# Side-chain changes in an antibody Fv directed at a *Pseudonocardia* acyltransferase

A lone lysine projects from a loop of an otherwise acidic site on the target, the dihydrolipoamide acyltransferase component of the *Pseudonocardia* branched-chain alpha-keto acid dehydrogenase complex. All structures and outcomes described here were computed, and none was measured.

Target sequence: MSTDIVMPQLGLTMETGILTGWLVQEGATVAQDDPVAEISTDKVEHELVAPADGVITILRPADDEAELPVGTVLARLN

Starting Fv: VH: QVQLQQPGAELVKPGASVKLSCKASGYTFTSHAMHWVKQRPGRGLEWIGRIFPNTDLTKYNEKFKSKATLTVDKPSSTAYMQLSSLTSEDSAVYYCARPLTGTILIFAYWGQGTTLTVSS VL: QAVVTQESALTTSPGETVTLTCRSSTGAITEDDSVNWVQEKPDHLFTGLIGGISNRAPGVPARFSGSLIGDKAALTITGAQTEDEAIYFCALFENRIWVFGGGTKLTVL

Predicted starting complex, target first:
């Protein structure tokens, strides 16, 4: 029933990314493809979108200094 | 429609501080980062930093870390940049800019700029 | 921090194609980089044109295109118009900050 929002692989050699900001608040209702967060590497700044409709539960705060492995669960949609 | 409103000019003395404002309208203020840029003639543009209003999380160009402090006031949809210990090198036009986000960030929306003059 | 280099000035004529370039001091600009192009018109009127390498902002005329040429990012104006006379800045995201070039003043005569 729930869908995870994860740190994506933005480039072929990418191993980590940084969750730089949330664009929605905890508990927001979102539609598929709505922007929910910004992420970056040292060369790319990218917008992360909702993979499905749902109500977002934020599981990890944004932090410009924390490198997160590809696949890290950032939020959940129910 | 997206608008970013900045005062046209500020005149301040060396050694003082100033707080420059950027009032946003036409969108949900907490849903987008706000960036700040400095322009001096012949020196091009310099990115100062950005703030996410939803979390107050900031990132600065190292060059400006001890000069600039970015804040927001969510109820008024206003972003602020405080510049401290002003010198003549701080005389410039300062812009706020909001990216157009969709998957690719584009600096689409800009304020009109505040001309800061630091003069004795 | 990287230095981003642009031509200081270029002159073209209405109807001609002109290409502006943007080079990084730290290495080649590739499809893995985030590049922006912005236009400044008098008086301090900024408009974002291109993000990524080639993604045009909504409402930006199709004559503006972004690309890579060798190790540089490029902005090409195909069929320049007199209203395109402006200063054009590129910005590169490098080491997690945006770095702007010095700007290219384009004159259309």
């Amino acid at each position: 029933m729930s869908t995870d929002i994860v740190m994506p692989q933005l480039g072929l050699t990418m191993e980590t990314g940084i969750l730089t900001g949330w664009l929605v608040q905890e508990g927001a209702t979102v539609a598929q493809d709505d922007p929910v967060a910004e992420i970056s590497t040292d060369k790319v700044e990218h917008e992360l979108v909702a993979p499905a409709d749902g109500v977002i539960t934020i599981l990890r705060p944004a932090d410009d200094e924390a490198e997160l492995p590809v696949g890290t669960v950032l939020a959940r949609l129910n | 429609q997206v608008q970013l409103q900045q005062p046209g000019a500020e005149l301040v003395k060396p050694g003082a501080s100033v707080k420059l404002s950027c009032k946003a309208s036409g969108y949900t203020f907490t849903s987008h980062a706000m960036h700040w840029v400095k322009q001096r003639p012949g020196r091009g543009l310099e990115w100062i930093g950005r703030i996410f209003p939803n979390t107050d999380l900031t990132k600065y160009n190292e060059k400006f870390k001890s000069k600039a402090t970015l804040t927001v006031d969510k109820p008024s949809s206003t972003a602020y940049m405080q510049l401290s210990s002003l010198t003549s090198e701080d005389s410039a036009v300062y812009y706020c800019a909001r990216p157009l986000t969709g998957t690719i960030l584009i600096f689409a929306y800009w304020g009109q700029g505040t001309t800061l003059t630091v003069s004795s | 921090q990287a230095v981003v280099t642009q031509e200081s000035a270029l002159t073209t004529s209405p109807g001609e194609t002109v290409t502006l370039t943007c080079r990084s001091s730290t290495g080649a600009i590739t499809e893995d980089d985030s590049v922006n192009w912005v236009q400044e018109k008098p008086d301090h009127l900024f408009t974002g044109l291109i993000g990524g390498i080639s993604n045009r902002a909504p409402g930006v005329p199709a004559r503006f295109s972004g690309s890579l040429i060798g190790d540089k990012a490029a902005l090409t104006i195909t069929g320049a118009q007199t209203e395109d006379e402006a200063i054009y800045f590129c910005a590169l995201f490098e080491n997690r900050i945006w770095v702007f070039g010095g700007g290219t003043k384009l004159t259309v005569l």

H: and L: mark the binder's heavy and light chains, each numbered sequentially, and unprefixed residues belong to the target. Each step was made on the reference, the best design up to that point, which stayed in place unless a replacement is stated.

## 1. L:Arg96→Lys

In CDR-L3, L:Arg96 lay against Ile18, Thr41 and Asp42, shared a backbone hydrogen bond with Asp42, and engaged both the carboxylate and backbone of Asp64. The change was flagged as a possible affinity loss. Lysine formed a salt bridge with Asp42 but let go of Asp64 and Thr41. Positive charge alone seemed insufficient without arginine's reach and broad hydrogen-bonding head.

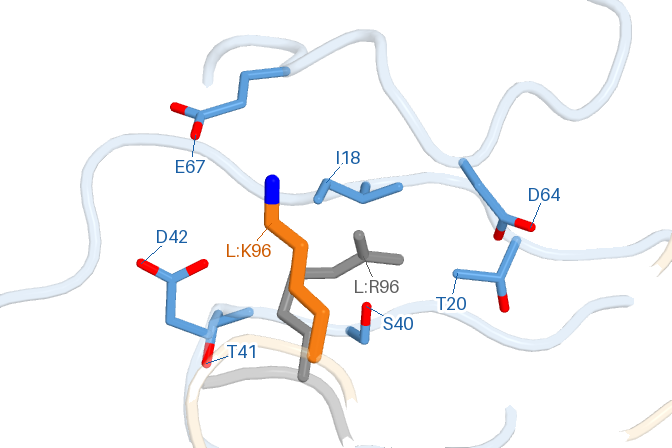
L:Arg96→Lys near Ile18, Asp42 and Asp64, with the old side chain gray, the new one orange and target residues blue. The close-ups each come from a single predicted structure, whose polar contacts are dashed; a bond that most other predictions lack is treated as absent in the text.

## 2. L:Asp33→Asn

L:Asp33, in CDR-L1, formed a salt bridge with Lys43. Checked in silico, the amide looked like a wash. Asparagine only grazed Lys43, suggesting that the ion pair had contributed little, as is common when charges are exposed to water.

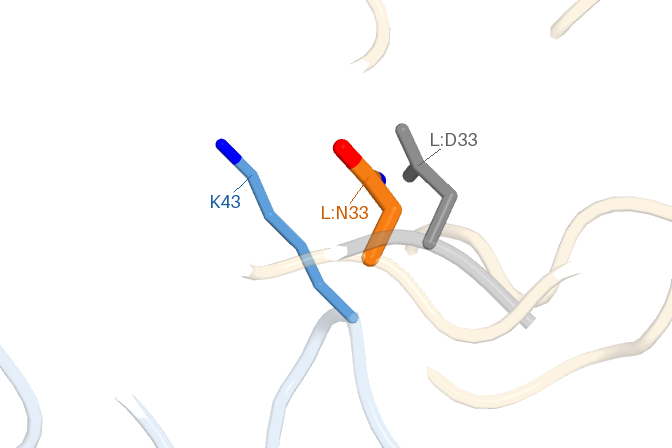
L:Asp33→Asn beside Lys43.

## 3. L:Glu94→Asp

L:Glu94, in CDR-L3, made marginal contact with Asp42. Relative to the reference, the variant was predicted to bind about equally. Aspartate remained just as peripheral, so side-chain length probably mattered little.

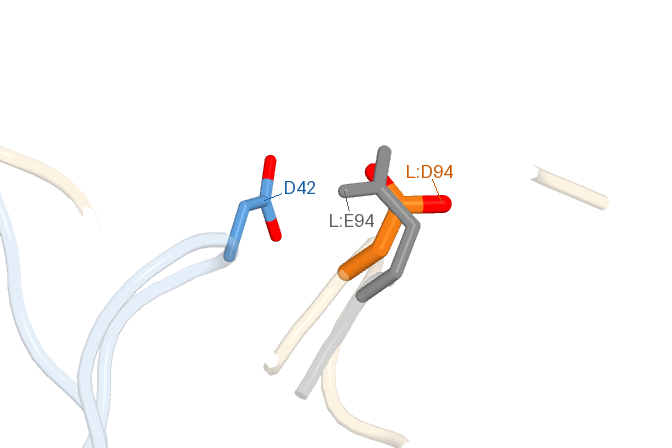
L:Glu94→Asp beside Asp42.

## 4. H:Arg50→Asn

H:Arg50, in CDR-H2, formed a salt bridge with Asp64. The mutant was classified as affinity-reducing in the prediction. Asparagine merely brushed Glu38 and Glu45, and a new bridge from H:Lys59 to Glu45 did not compensate. This acidic patch apparently favored a long cation.

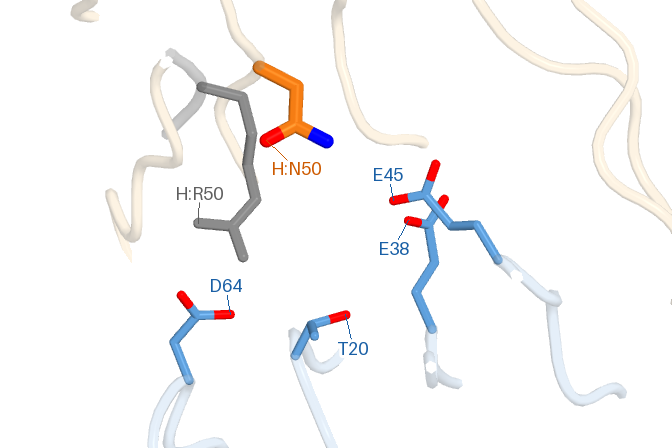
H:Arg50→Asn with Glu38, Glu45 and Asp64.

## 5. H:Asn54→Ile

H:Asn54, in CDR-H2, hydrogen-bonded to the Val24 backbone and rested on Gln25. The change registered as probably neutral for predicted affinity. Isoleucine kept the Gln25 contact but gave up the hydrogen bond, which therefore seemed dispensable.

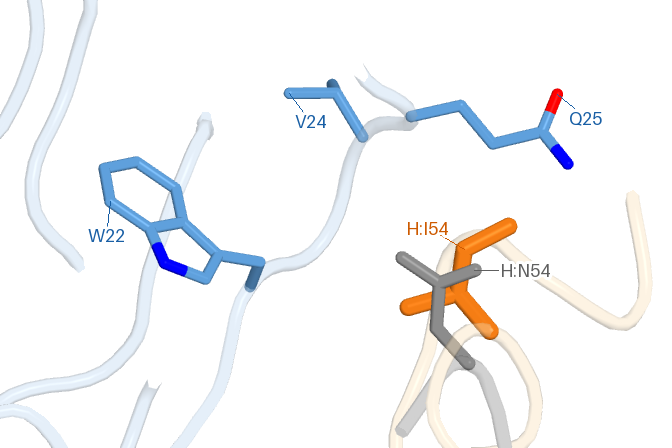
H:Asn54→Ile with Trp22, Val24 and Gln25.

## 6. H:Phe52→Tyr/H:Leu57→Arg/L:Glu94→Asp

In CDR-H2, H:Phe52 covered Thr20, Gly21, Leu23 and Glu38, and H:Leu57 touched Thr20 and Ala62, while L:Glu94 skirted Asp42. In silico, the combination looked like an upgrade, and it became the reference.

Tyrosine preserved the ring's packing and added hydrogen bonds to Thr20 and Glu38. Arginine bridged to Asp64 and bonded to the Thr20 and Ala62 backbones. Nearby, H:Asn54 switched its hydrogen bond to the Trp22 backbone. L:Asp94 stayed marginal and had been neutral alone, so the heavy-chain pair probably supplied the gain, although their shares could not be separated.

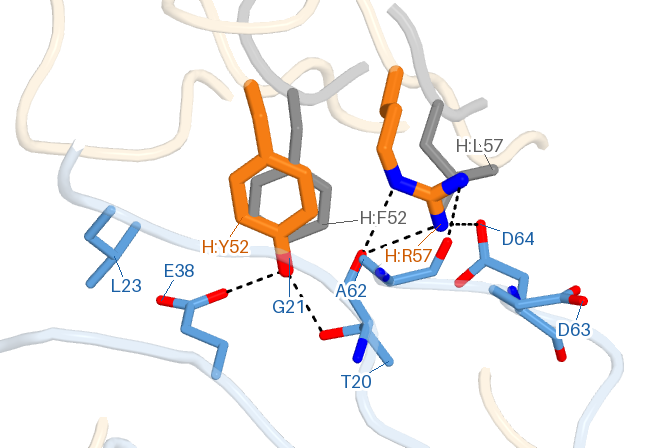
H:Phe52→Tyr/H:Leu57→Arg with Thr20, Leu23, Glu38, Ala62 and Asp64.

## 7. H:Tyr52→Lys

H:Tyr52 spanned Thr20, Gly21, Leu23 and Glu38, hydrogen-bonding to the threonine and glutamate. Relative to the reference, the lysine variant was predicted to bind far worse. It bonded to Thr20 and formed a salt bridge with Glu38, but left Gly21 and Leu23 uncovered. A flexible chain probably could not replace a flat ring over the surface that glycine leaves open.

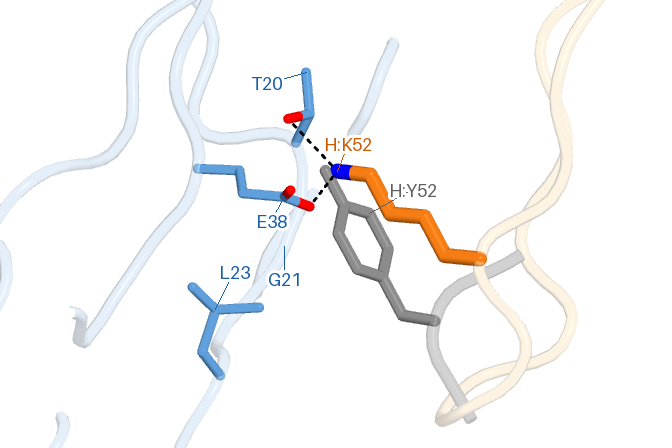
H:Tyr52→Lys with Thr20, Gly21, Leu23 and Glu38.

## 8. L:Asp33→Asn

L:Asp33 still paired with Lys43 in the reference from step 6. In this background, the mutant was classified as affinity-enhancing by the model and became the reference. Asparagine now settled against Lys43 without a salt bridge. Shedding negative charge near an acidic target may have helped, but the contacts did not clearly explain the difference from step 2.

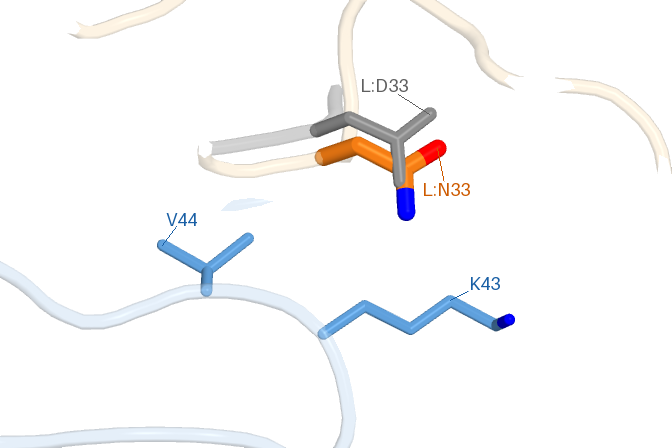
L:Asp33→Asn with Lys43 and Val44.

## 9. H:Asn54→Asp/H:Thr101→Arg/L:Arg96→Ile

H:Asn54 bonded to the Trp22 backbone, and H:Thr101, in CDR-H3, touched Pro35. L:Arg96 contacted Ile18, Asp42 and the Asp64 backbone, and by now bridged to Glu65. The set was flagged for a large predicted affinity loss.

Aspartate lost the Trp22 bond, and the new arginine bonded to the Pro35 backbone. Isoleucine retained only the Asp42 contacts. Losing L:Arg96 was a plausible cause, given step 1, but no single change could be blamed.

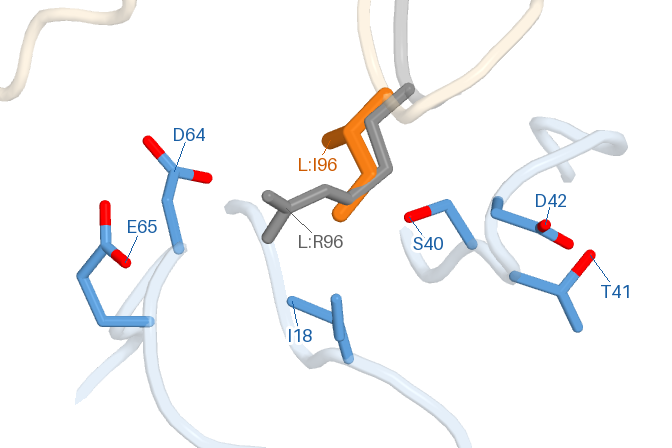
L:Arg96→Ile with Ile18, Asp42, Asp64 and Glu65.

## 10. L:Ser34→Asn

L:Ser34, in CDR-L1, paired backbone to backbone with Lys43, touched Val44 and hydrogen-bonded to the Glu45 backbone. Computationally, the change looked like a downgrade. Asparagine kept the Lys43 and Val44 contacts but lost the Glu45 bond. A short hydroxyl probably fitted this close approach better than an amide.

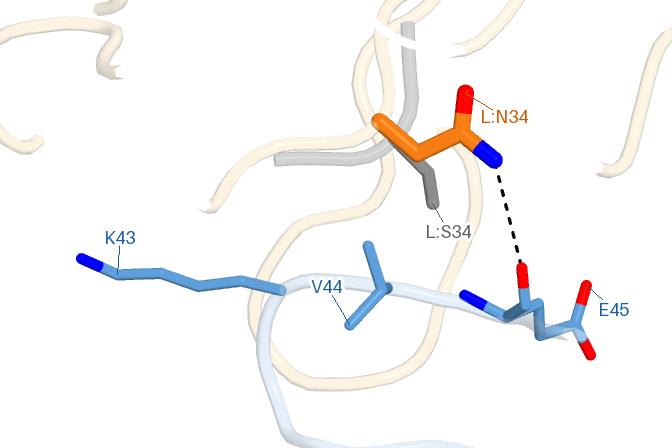
L:Ser34→Asn with Lys43, Val44 and Glu45.

## 11. H:Asn54→Val

H:Asn54 was held by its hydrogen bond to the Trp22 backbone. The valine variant was predicted to bind better than the reference and replaced it. Valine traded that bond for packing along Leu23, Val24 and Gln25, suggesting that a compact nonpolar group suited this loop. Isoleucine had brought no gain in step 5, perhaps because of its extra bulk or the different neighbors at H:52 and H:57.

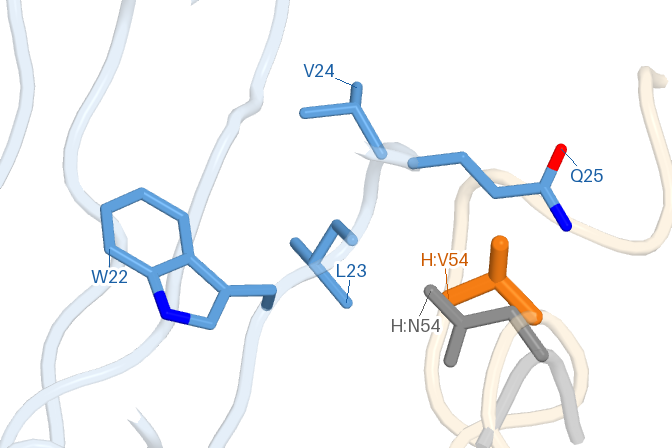
H:Asn54→Val with Trp22, Leu23, Val24 and Gln25.

## 12. H:Thr101→Ser

H:Thr101 rested on Pro35. The computed classification was affinity-neutral. Serine left Pro35 and only skimmed Glu47, while H:Ile104 gained contact with His46. The Pro35 contact was probably minor or readily offset.

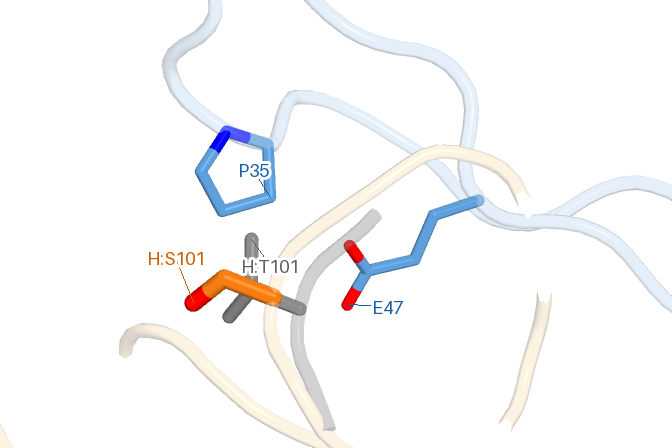
H:Thr101→Ser with Pro35 and Glu47.

## 13. L:Asn55→Tyr

L:Asn55, in CDR-L2, had no persistent contact with the target. The change was flagged as likely to leave predicted affinity unaltered. Tyrosine also failed to engage the target, consistent with a position outside the interface.

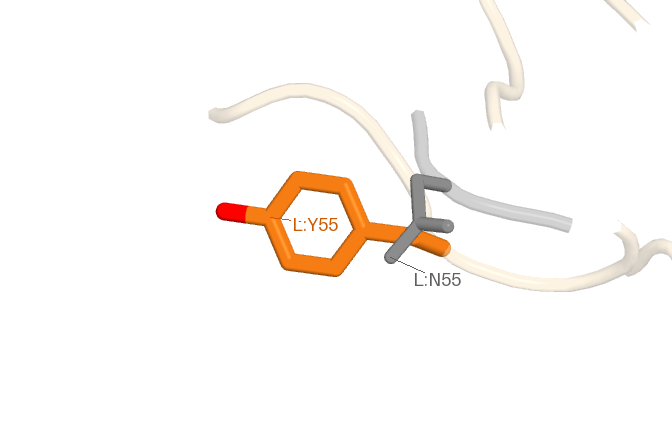
L:Asn55→Tyr, with no target residue close enough to be drawn.

## 14. H:Val54→Tyr

H:Val54 lay along Leu23, Val24 and Gln25. Checked in silico, tyrosine appeared to weaken binding. It hydrogen-bonded to Gln25 and still touched Val24, but lost Leu23. The ring was probably too large to sit as valine did, and the added bond did not make up the difference.

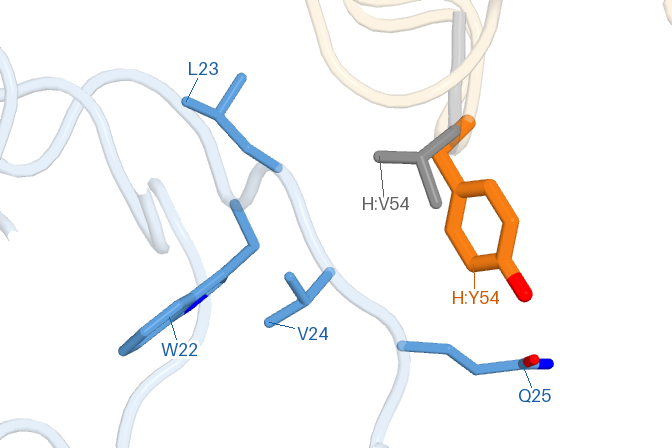
H:Val54→Tyr with Leu23, Val24 and Gln25.

## 15. H:Arg57→Thr/H:Leu105→Met/L:Arg96→Met

H:Arg57 engaged Thr20, Ala62 and Asp64, and H:Leu105, in CDR-H3, lay against Glu45. L:Arg96 linked Ile18, Asp42, Asp64 and Glu65. Relative to the reference, predicted binding was far worse.

Threonine scarcely reached Thr20, and H:Met105 scarcely reached Glu45. L:Met96 kept Ile18 and Asp42 but lost Asp64 and Glu65. Withdrawing both arginines from the acidic loop was the likeliest explanation, although the changes were not separated.

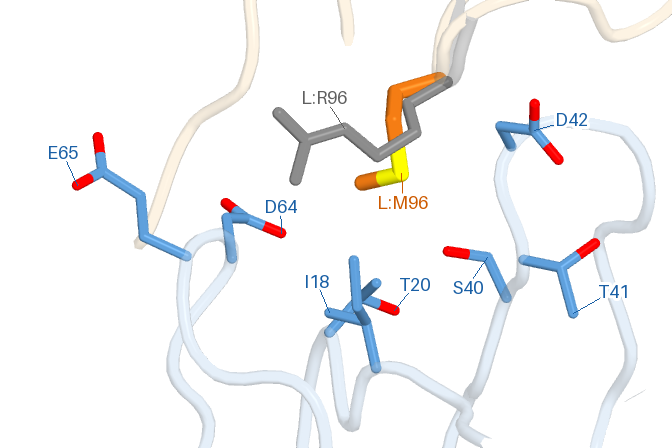
L:Arg96→Met with Ile18, Asp42, Asp64 and Glu65.

## 16. H:Arg50→Ser

H:Arg50 still bridged to Asp64, now alongside H:Arg57. The model classified the mutant as strongly affinity-reducing. Serine made no lasting target contact, and H:Tyr52 slipped off Leu23. As in step 4, H:Lys59 paired with Glu45 without rescuing the design. H:Arg57 apparently could not satisfy the acidic patch in place of H:Arg50.

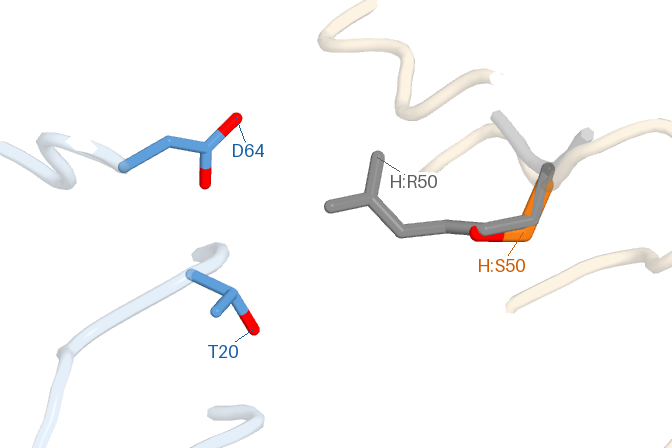
H:Arg50→Ser with Thr20 and Asp64.

## 17. L:Asn33→Val

L:Asn33 leaned on Lys43. The change registered as having little predicted effect on affinity. Valine only brushed Lys43 and Val44, while L:Thr26 hydrogen-bonded to the lysine and L:Asp94 moved against it. Neighbors seemed able to compensate at this tolerant position.

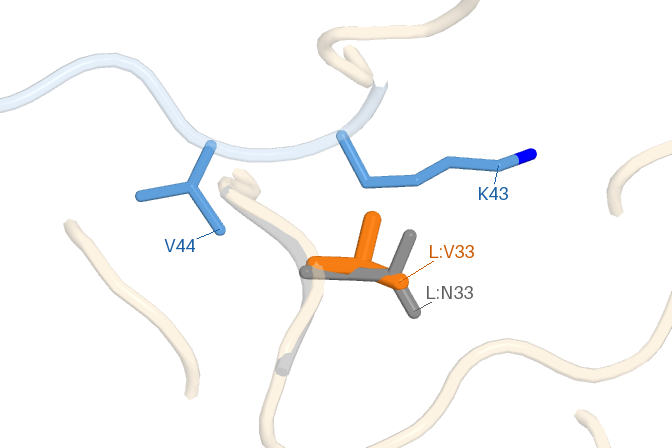
L:Asn33→Val with Lys43 and Val44.

## 18. L:Phe93→Ser

L:Phe93, in CDR-L3, lay across Ser40, Asp42, Lys43, Val44 and Glu45. In silico, the change looked like a severe downgrade. Serine hydrogen-bonded to Glu45 but abandoned the rest of that surface. L:Arg96 also lost its bonds to the Asp42 and Asp64 backbones, and L:Trp98 its bond to Glu45. The ring probably both covered the lysine loop and positioned its own neighbors.

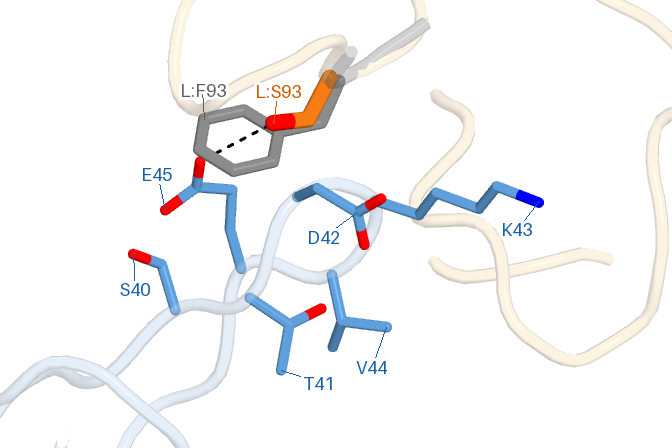
L:Phe93→Ser with Ser40, Asp42, Lys43, Val44 and Glu45.

## The resulting design

The best design was the reference established in step 11, carrying H:Phe52→Tyr/H:Asn54→Val/H:Leu57→Arg/L:Asp33→Asn/L:Glu94→Asp. It was predicted to bind far better than the starting Fv, with a confidently modelled interface.

Final Fv: VH: QVQLQQPGAELVKPGASVKLSCKASGYTFTSHAMHWVKQRPGRGLEWIGRIYPVTDRTKYNEKFKSKATLTVDKPSSTAYMQLSSLTSEDSAVYYCARPLTGTILIFAYWGQGTTLTVSS VL: QAVVTQESALTTSPGETVTLTCRSSTGAITEDNSVNWVQEKPDHLFTGLIGGISNRAPGVPARFSGSLIGDKAALTITGAQTEDEAIYFCALFDNRIWVFGGGTKLTVL

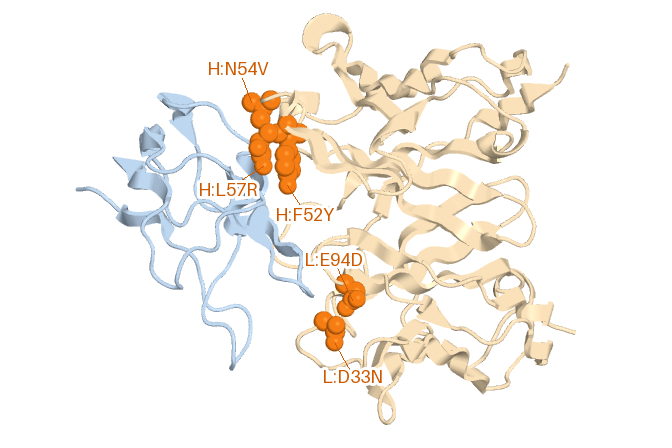
The final complex, with the target pale blue, the binder pale orange and side chains that differ from the start as orange spheres.

## What the target favors

The predictions favored arginines facing the acidic loop at Asp64 and Glu65. H:Arg50 and L:Arg96 had the most direct support, whereas H:Arg57 was only changed in combination. They also favored aromatic rings at L:93, over the Lys43 loop, and at H:52, over Gly21 and Leu23, where tyrosine could additionally bond to Thr20 and Glu38.

Small side chains were preferred at the close approaches: serine at L:34, against the Lys43–Glu45 backbone, and valine at H:54, along Leu23–Gln25. Lys43 needed no acidic partner at L:33, and the changes tried at L:55, L:94 and H:101 made little difference.

The predictions argued against removing the arginines, even for lysine at L:96, against placing an amide at L:34 or a large ring at H:54, and against giving up an aromatic ring's broad packing for a new hydrogen bond or salt bridge.